# Reading a minibinder interface, one variant at a time

A phenylalanine sits midway along the stretch of target backbone where a 67-residue minibinder pairs its own β-strand, with the binder's two helices packed alongside. The target is a Por secretion system C-terminal sorting domain-containing protein from a Cyclobacteriaceae bacterium. All structures and binding outcomes here are predictions, with no measurements behind them.

Target: MKLTLITVLLSISVQIFANSPTTMAIVSNETSGIYKVVYQGQETGKVKMTILNNRQQVVFTEVIAQVSAFIRPYNFSGMEAGEYTIVLEDKTGKQVEKISYRKNVVVSTIHVAKLAHEDGKYILSATNNGTENILINIYDAKENIVYSKHEKVSGNFALIYNLKNVMSHSIRFEIVSDTGKVTSIVY

Starting binder: SELEKRVRKELRAFFRRVKEEAEEMDDNEIGLRVTMPVLEEDAEVMQRLAEKEFRRAFGLGDDDDDE

Co-folded model of the target and the binder:
């Protein structure tokens, strides 16, 4: 029964050869413009890398010869922020991953103003290119806390504070980011 | 550029809305949040222009190029 044995061996061989599928993963530090492409293939050969912008235009292409695995950094600094598509093609097919490149400034600049002729009202505003949790503390002149709240912020936002019932000659805003950065502003 | 002009216009509209909400705020309200979604592709320009437009809206800076 030679054909039966060959059929069984082919089934076993296919399972053994196919138990390590081709993979691609993207590893990034969200605060940098560097995205590492981690590739693990099934065999040594050519790999073609293509990076497309959100208009499906090729912005980078590379052919890497004689590889079975790699980790390669790709620097997006100086490119437009937006969605990019990373296409990796080897002998077994294509792998596609999408990334969202931002010039990451996690609530980097907070602007505060006291409203003219609006007794005790203050505007706090920032533009955040990601989602962040911040802690807002407001202190009177004696450093008593008069307001404290966690805010989940993203996009362009403003916080309006009505502190007219706070009987103090001075107000201090303290903004604590989830990275531990503290911004302090006194009025 | 056309992107910068559009973003400035959006920021000015946003801060105008913030002023209106602040003026209409109930005397018993302590805090109010006003938000504007930001398209991912606009975020860098929005961040770059936000300080100038904030200062213009709330009387903290000199007039500059006004489109």
């Amino acid at each position: 029964m030679k054909l039966t044995l060959i059929t069984v061996l082919l089934s076993i061989s296919v399972q053994i050869f196919a138990n390590s599928p081709t993979t691609m993963a993207i590893v990034s530090n969200e605060t940098s413009g560097i995205y590492k492409v981690v590739y693990q293939g099934q065999e040594t050969g050519k790999v073609k890398m293509t990076i497309l912008n959100n208009r499906q235009q090729v912005v980078f292409t590379e052919v890497i010869a004689q590889v079975s695995a790699f980790i390669r950094p790709y620097n997006f600094s100086g490119m437009e922020a937006g969605e990019y598509t990373i296409v990796l093609e080897d002998k077994t097919g294509k792998q596609v991953e999408k990334i969202s490149y931002r010039k990451n400034v996690v609530v980097s600049t907070i602007h505060v103003a006291k409203l003219a002729h609006e007794d005790g009202k203050y505007i706090l505003s920032a533009t955040n290119n990601g989602t962040e949790n911040i802690l807002i503390n407001i202190y009177d002149a004696k450093e008593n806390i008069v307001y404290s709240k966690h805010e989940k912020v993203s996009g362009n936002f403003a916080l309006i504070y009505n502190l007219k019932n706070v009987m103090s000659h001075s107000i201090r805003f303290e903004i604590v980011s989830d990275t531990g950065k503290v911004t302090s502003i006194v009025y | 550029s056309e992107l910068e002009k559009r973003v400035r216009k959006e920021l000015r509209a946003f801060f105008r809305r913030v002023k209106e909400e602040a003026e209409e705020m109930d005397d018993n309200e302590i805090g109010l949040r006003v938000t504007m979604p930001v398209l991912e592709e606009d975020a860098e320009v929005m961040q770059r222009l936000a300080e100038k437009e904030f200062r213009r809206a709330f009387g903290l800076g000199d007039d500059d190029d006004d489109e």

In the paragraphs below, residues numbered above 100 belong to the target and the others to the binder. Each variant is built on, and compared with, the best design so far.

## 1. F54R

F54, in the binder's second helix, lies against target H111, V112, A113, I123 and S125. Arginine here is predicted to impair binding. It hydrogen-bonds to H111 but loses the other partners, and the binder shifts. A flexible, charged side chain probably covers this largely uncharged patch poorly.

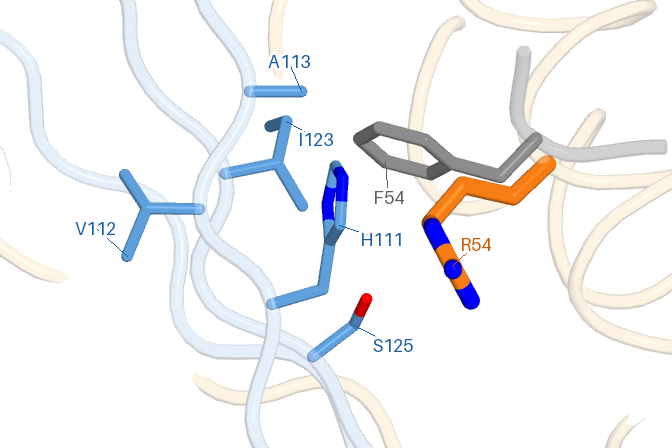
F54R, with the old side chain gray, the new one orange, and target H111, V112, A113, I123 and S125 blue. Each close-up shows one of several predicted models, with close polar atoms joined by dashes; only those that persist from model to model count as bonds in the text.

## 2. L32A/F54A

Alanine replaces both F54 and strand residue L32, which pairs with and packs against I160. The result is computed to be unfavorable. A32 retains both interactions, whereas A54 only grazes S125. The missing ring is the likelier cause, though neither substitution is tested alone.

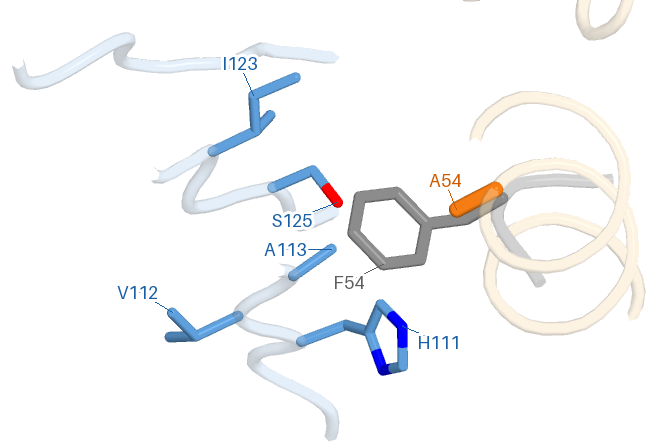
F54A beside target H111, V112, A113, I123 and S125.

## 3. E23R/M36Q

E23, in the first helix, sits near the similarly charged E118, while strand residue M36 pairs with and rests on N156. This variant is predicted to bind more tightly and becomes the best design so far. R23 only brushes E118 and K121, and Q36 adds a hydrogen bond to N156 while preserving the backbone pairing. Relief of charge repulsion, the new bond, or both could be responsible.

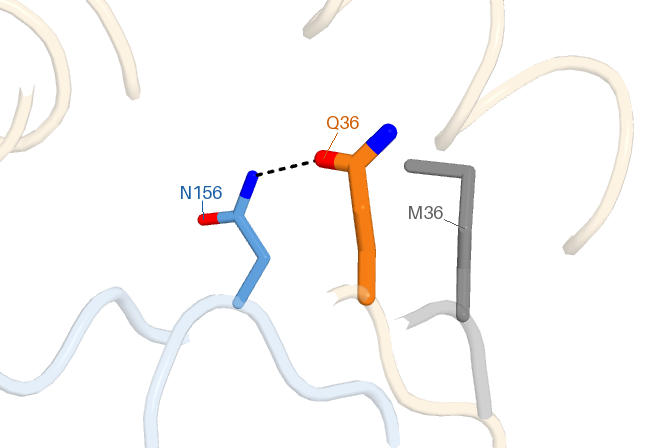
M36Q beside target N156.

## 4. R33L

On the binder's strand, R33 forms a salt bridge with E151, hydrogen-bonds to the K152 backbone and touches L159. Leucine is predicted to stabilize the complex and is carried forward. It gives up both polar interactions and nestles against L159 and the target's phenylalanine, F157. Burying these nonpolar surfaces may be worth more than polar bonds that compete with water.

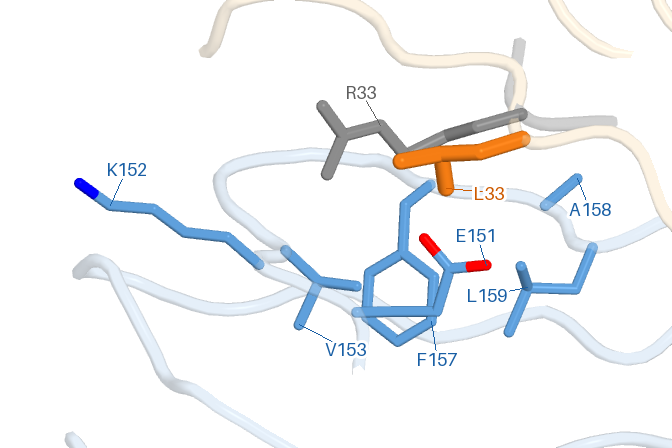
R33L among target E151, K152, F157 and L159.

## 5. Q36F

Phenylalanine replaces the recently acquired Q36, a hydrogen-bonding partner of N156. Binding is predicted to be impaired, so glutamine stays. The ring packs against N156 and the backbone pairing survives, but the extra hydrogen bond disappears. This suggests that the target's amide prefers a polar partner at this position.

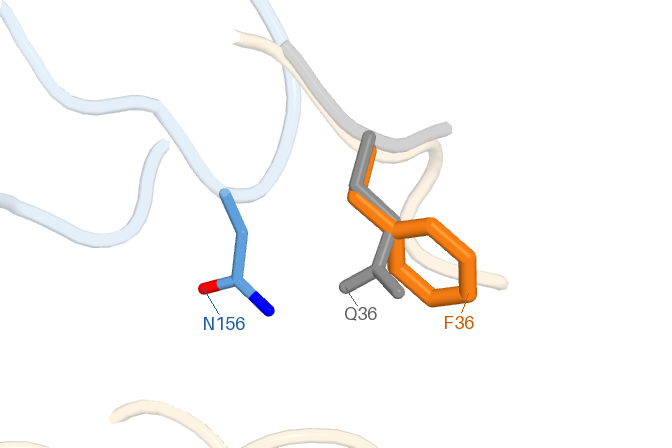
Q36F next to target N156.

## 6. V38W/E51D

Loop residue V38 touches G155 and N156, and E51 in the second helix leans on H111. Together the substitutions are predicted to destabilize the complex. W38 contacts T127 and G155, and D51 gains a hydrogen bond to H111, but M46 and Q47 lose their packing against T127. The bulky tryptophan may be crowding them away.

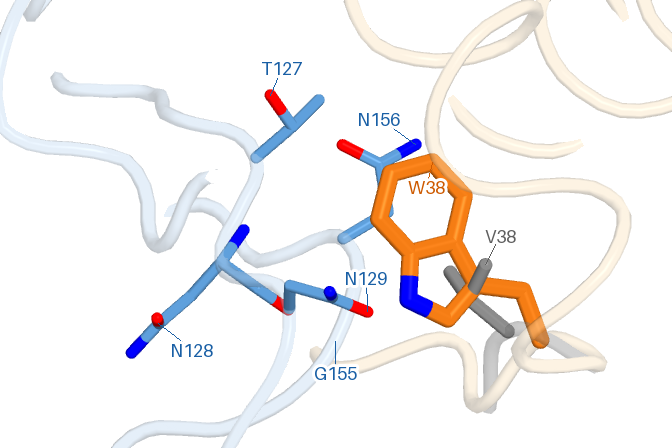
V38W near target T127, G155 and N156.

## 7. F54I

Isoleucine takes the place of the ring that spans H111, V112, A113, I123 and S125. The variant is predicted to bind much more weakly. I54 reaches only H111 and S125. Hydrophobicity alone seems insufficient: a short, branched side chain cannot cover the same surface as a flat ring.

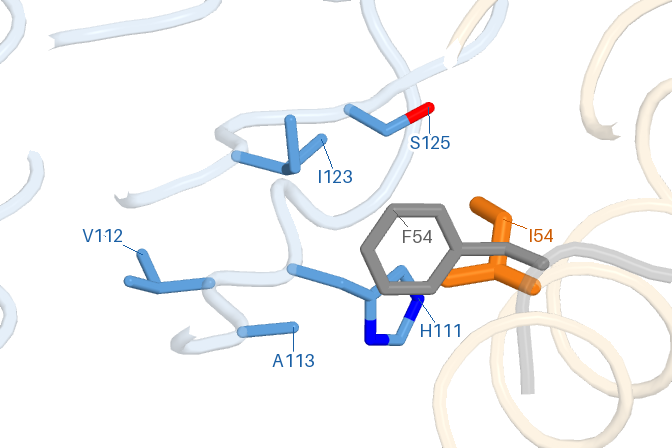
F54I with target H111, V112, A113, I123 and S125.

## 8. E44K

This substitution reverses the charge of E44, a second-helix residue with no lasting target contact. Predicted binding is essentially unchanged, and E44 stays. Lysine finds no regular partner either, which probably explains the indifference.

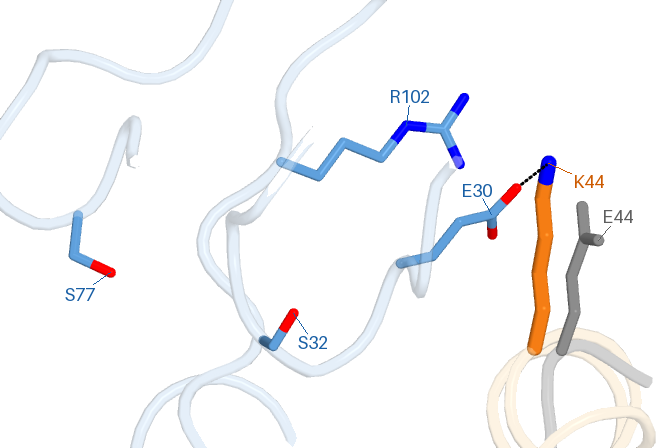
Binder substitution E44K, shown with the target's E30, S32, S77 and R102.

## 9. F14I/E51S

F14, in the first helix, covers N156, F157 and A158, while E51 touches H111. The pair is computed to be unfavorable. I14 no longer reaches A158, nor does nearby V18, whereas S51 keeps its H111 contact and adds a hydrogen bond. Looser first-helix packing is a plausible cause, although serine may contribute.

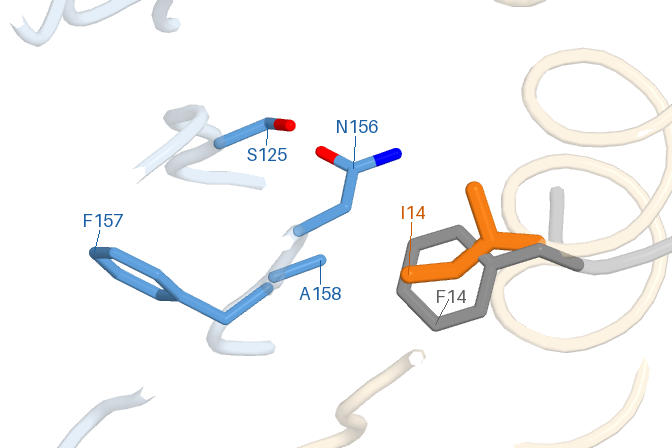
F14I near target S125, N156, F157 and A158.

## 10. A43Q

A43, in the second helix, just skims N129. Lengthening it to glutamine is computed to be about neutral and is not retained. Q43 does settle against N129, but an added contact with this target loop apparently brings little.

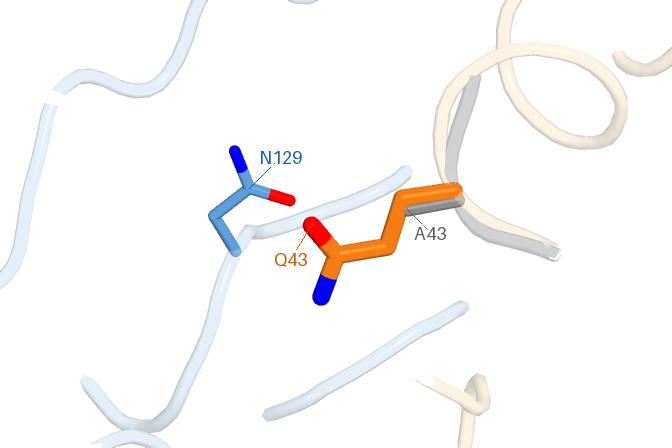
A43Q beside target N129, with the old binder laid onto the new pose.

## 11. E44D/Q47M

Both substitutions fall in the second helix, where E44 has no stable partner and Q47 rests on T127. They leave predicted binding about where it was, and neither is kept. D44 remains unengaged, while M47 touches S108 as well as T127, with no evident net benefit.

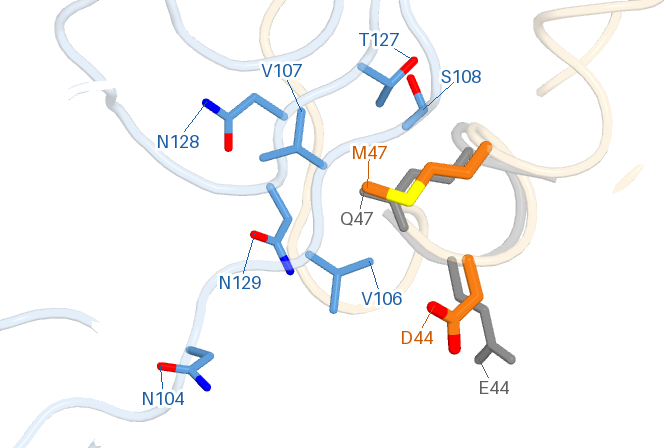
E44D/Q47M near target S108, T127, N128 and N129.

## 12. A22G

A22, in the first helix, packs against I160 and hydrogen-bonds through its backbone to K121. Removing its methyl group is predicted to destabilize the complex severely. The variant cannot be placed reliably on the target, so there are no new contacts to interpret. Glycine may both loosen the helix and leave a gap beside I160.

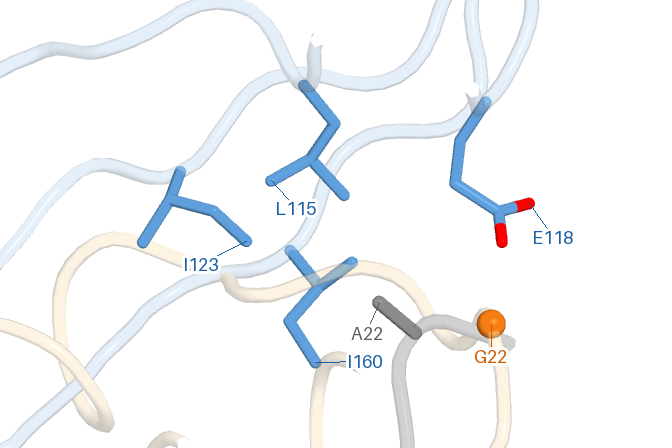
A22G laid onto the earlier design's pose, with target L115, E118, I123 and I160.

## 13. G31T

Strand residue G31 makes only glancing contact with Y147, I160 and Y161. Threonine is predicted to bind about equally well, and glycine remains. T31 packs against both tyrosines and hydrogen-bonds to the I160 backbone. These contacts do not explain the lack of gain.

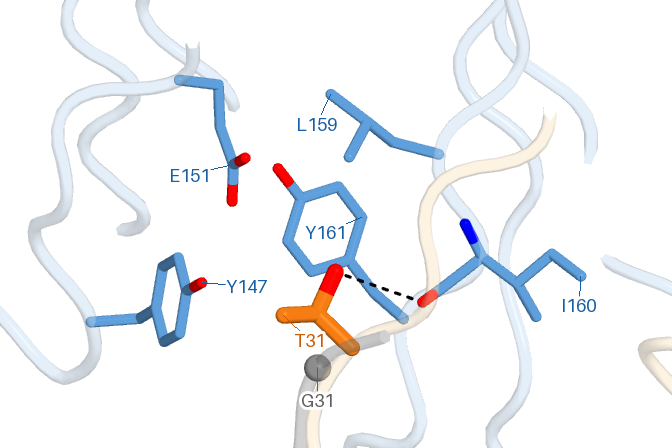
G31T among target Y147, I160 and Y161.

## 14. E51A/D64E

E51 lies against H111, while D64 in the binder's tail has no persistent contact. The combination is computed to make little difference and is set aside. A51 scarcely reaches H111, and E64 stays free. The glutamate at 51 thus looks dispensable, hinting that variants 6 and 9 suffer mainly from their other substitutions.

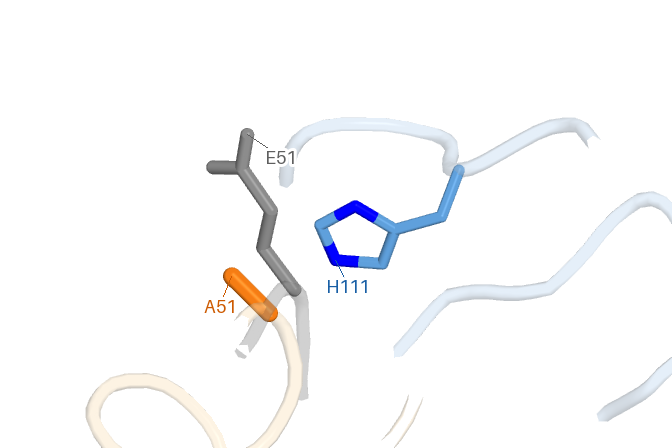
E51A beside target H111.

## 15. A22L/L33Q

A22 contacts K121 and I160, and L33 covers F157 and L159. Replacing both is predicted to impair binding greatly. L22 touches L115 and I160 but loses the K121 hydrogen bond. Q33 leaves F157 and bonds to E151 and the K152 backbone, much as arginine did. Excess bulk at 22 and lost nonpolar packing at 33 could each contribute.

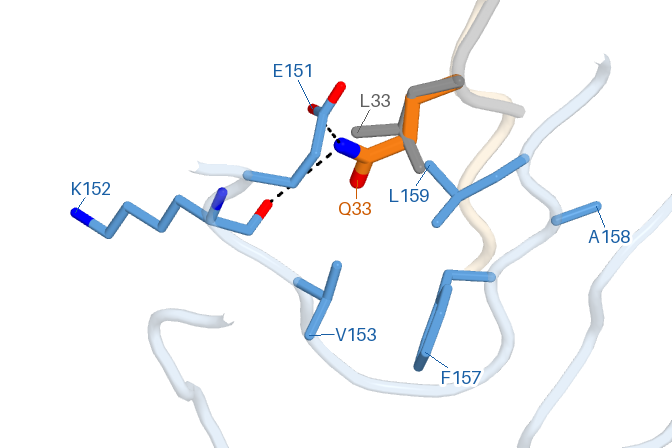
L33Q with target E151, K152, F157 and L159.

## 16. L33F/F54L

Here L33, on F157 and L159, exchanges side chains with F54, on the patch around A113. The swap is computed to be strongly unfavorable. F33 keeps both partners and adds V153, and T35 gains hydrogen bonds to the target backbone. L54, however, reaches only H111 and S125. Its resemblance to I54 suggests that losing this ring outweighs any gains along the strand.

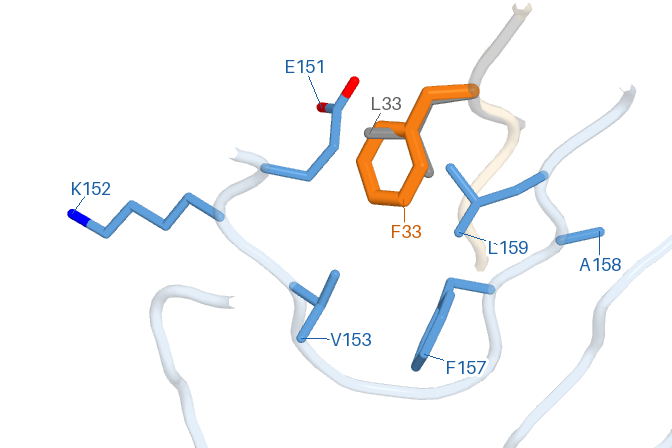
L33F beside target V153, F157 and L159.

## 17. M46Q/A50F

In the second helix, M46 rests on T127 and N156, while A50, one turn along, hardly reaches T127. This pair is predicted to improve binding and is carried forward. F50 spreads across H111, S125, A126, T127 and N156. Q46 hydrogen-bonds to N156 and Q47 to S108, although F54 loses touch with I123. The new ring plausibly fills unused space, but its effect cannot be separated from that of Q46.

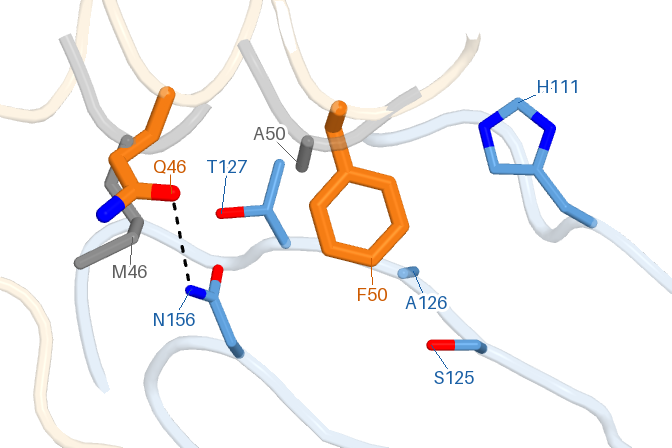
M46Q/A50F with target H111, S125, A126, T127 and N156.

## 18. F14N/L33V

F14 and L33 both contact F157, with F14 also on N156 and A158, and L33 on L159. With both replaced, the design is predicted to bind far more weakly. N14 merely brushes N156, V33 touches E151 and L159, and Q47 loses its bond to S108. Neither new residue packs against F157, which probably accounts for much of the loss.

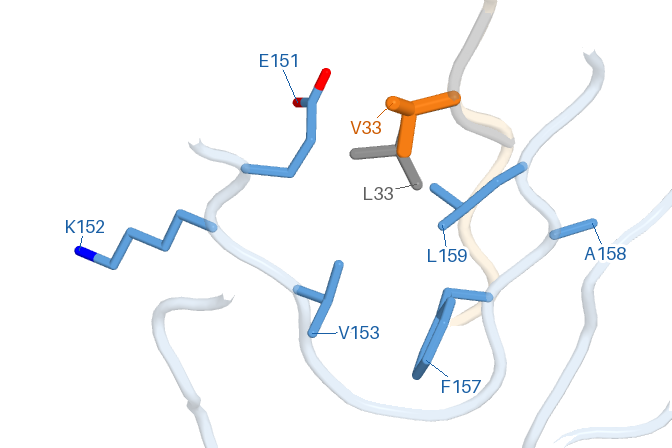
L33V near target E151, F157 and L159.

## The final design

The best design overall is variant 17, carrying E23R/R33L/M36Q/M46Q/A50F. It is predicted to bind much more tightly than the starting binder, and its interface is modelled with confidence.

Final binder: SELEKRVRKELRAFFRRVKEEAREMDDNEIGLLVTQPVLEEDAEVQQRLFEKEFRRAFGLGDDDDDE

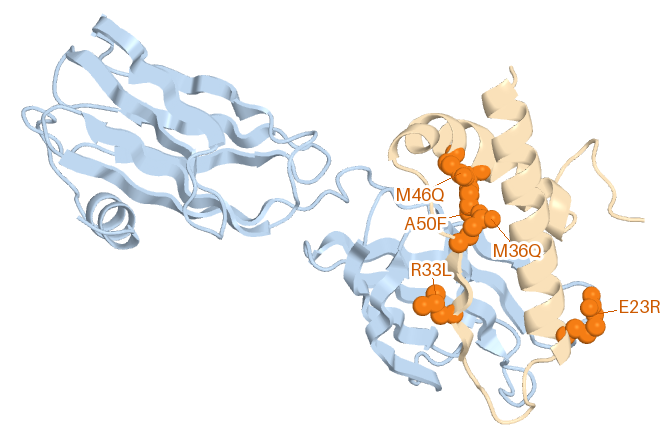
The final complex, with the target pale blue, the binder pale orange and side chains that differ from the start as orange spheres.

## What this target wants

The predictions favor a binder strand whose backbone pairs, through positions 30, 32, 34 and 36, with target N162, I160, A158 and N156. Around it they favor nonpolar packing: F14 and L33 against F157, a small alanine at 22 beside I160, and phenylalanines at 50 and 54 over H111 and S125. The case for F54 is the best supported, since every variant replacing it fares worse. V18, F58 and L60 extend the modelled packing but are untested.

Polar side chains appear useful at particular spots, notably glutamines at 36 and 46 bonding to N156. Avoiding a negative charge at 23, near E118, may also help, although R23, Q46 and F50 each arrive as half of a pair.

The predictions argue against glycine at 22, phenylalanine at 36 and trading nonpolar packing at 33 for polar bonds. Less certainly, they disfavor smaller residues at 14 and bulk at 22 or 38. Extra contacts from 31, 43 and 47 bring no clear computed gain, so a new contact alone is not evidence of a better design.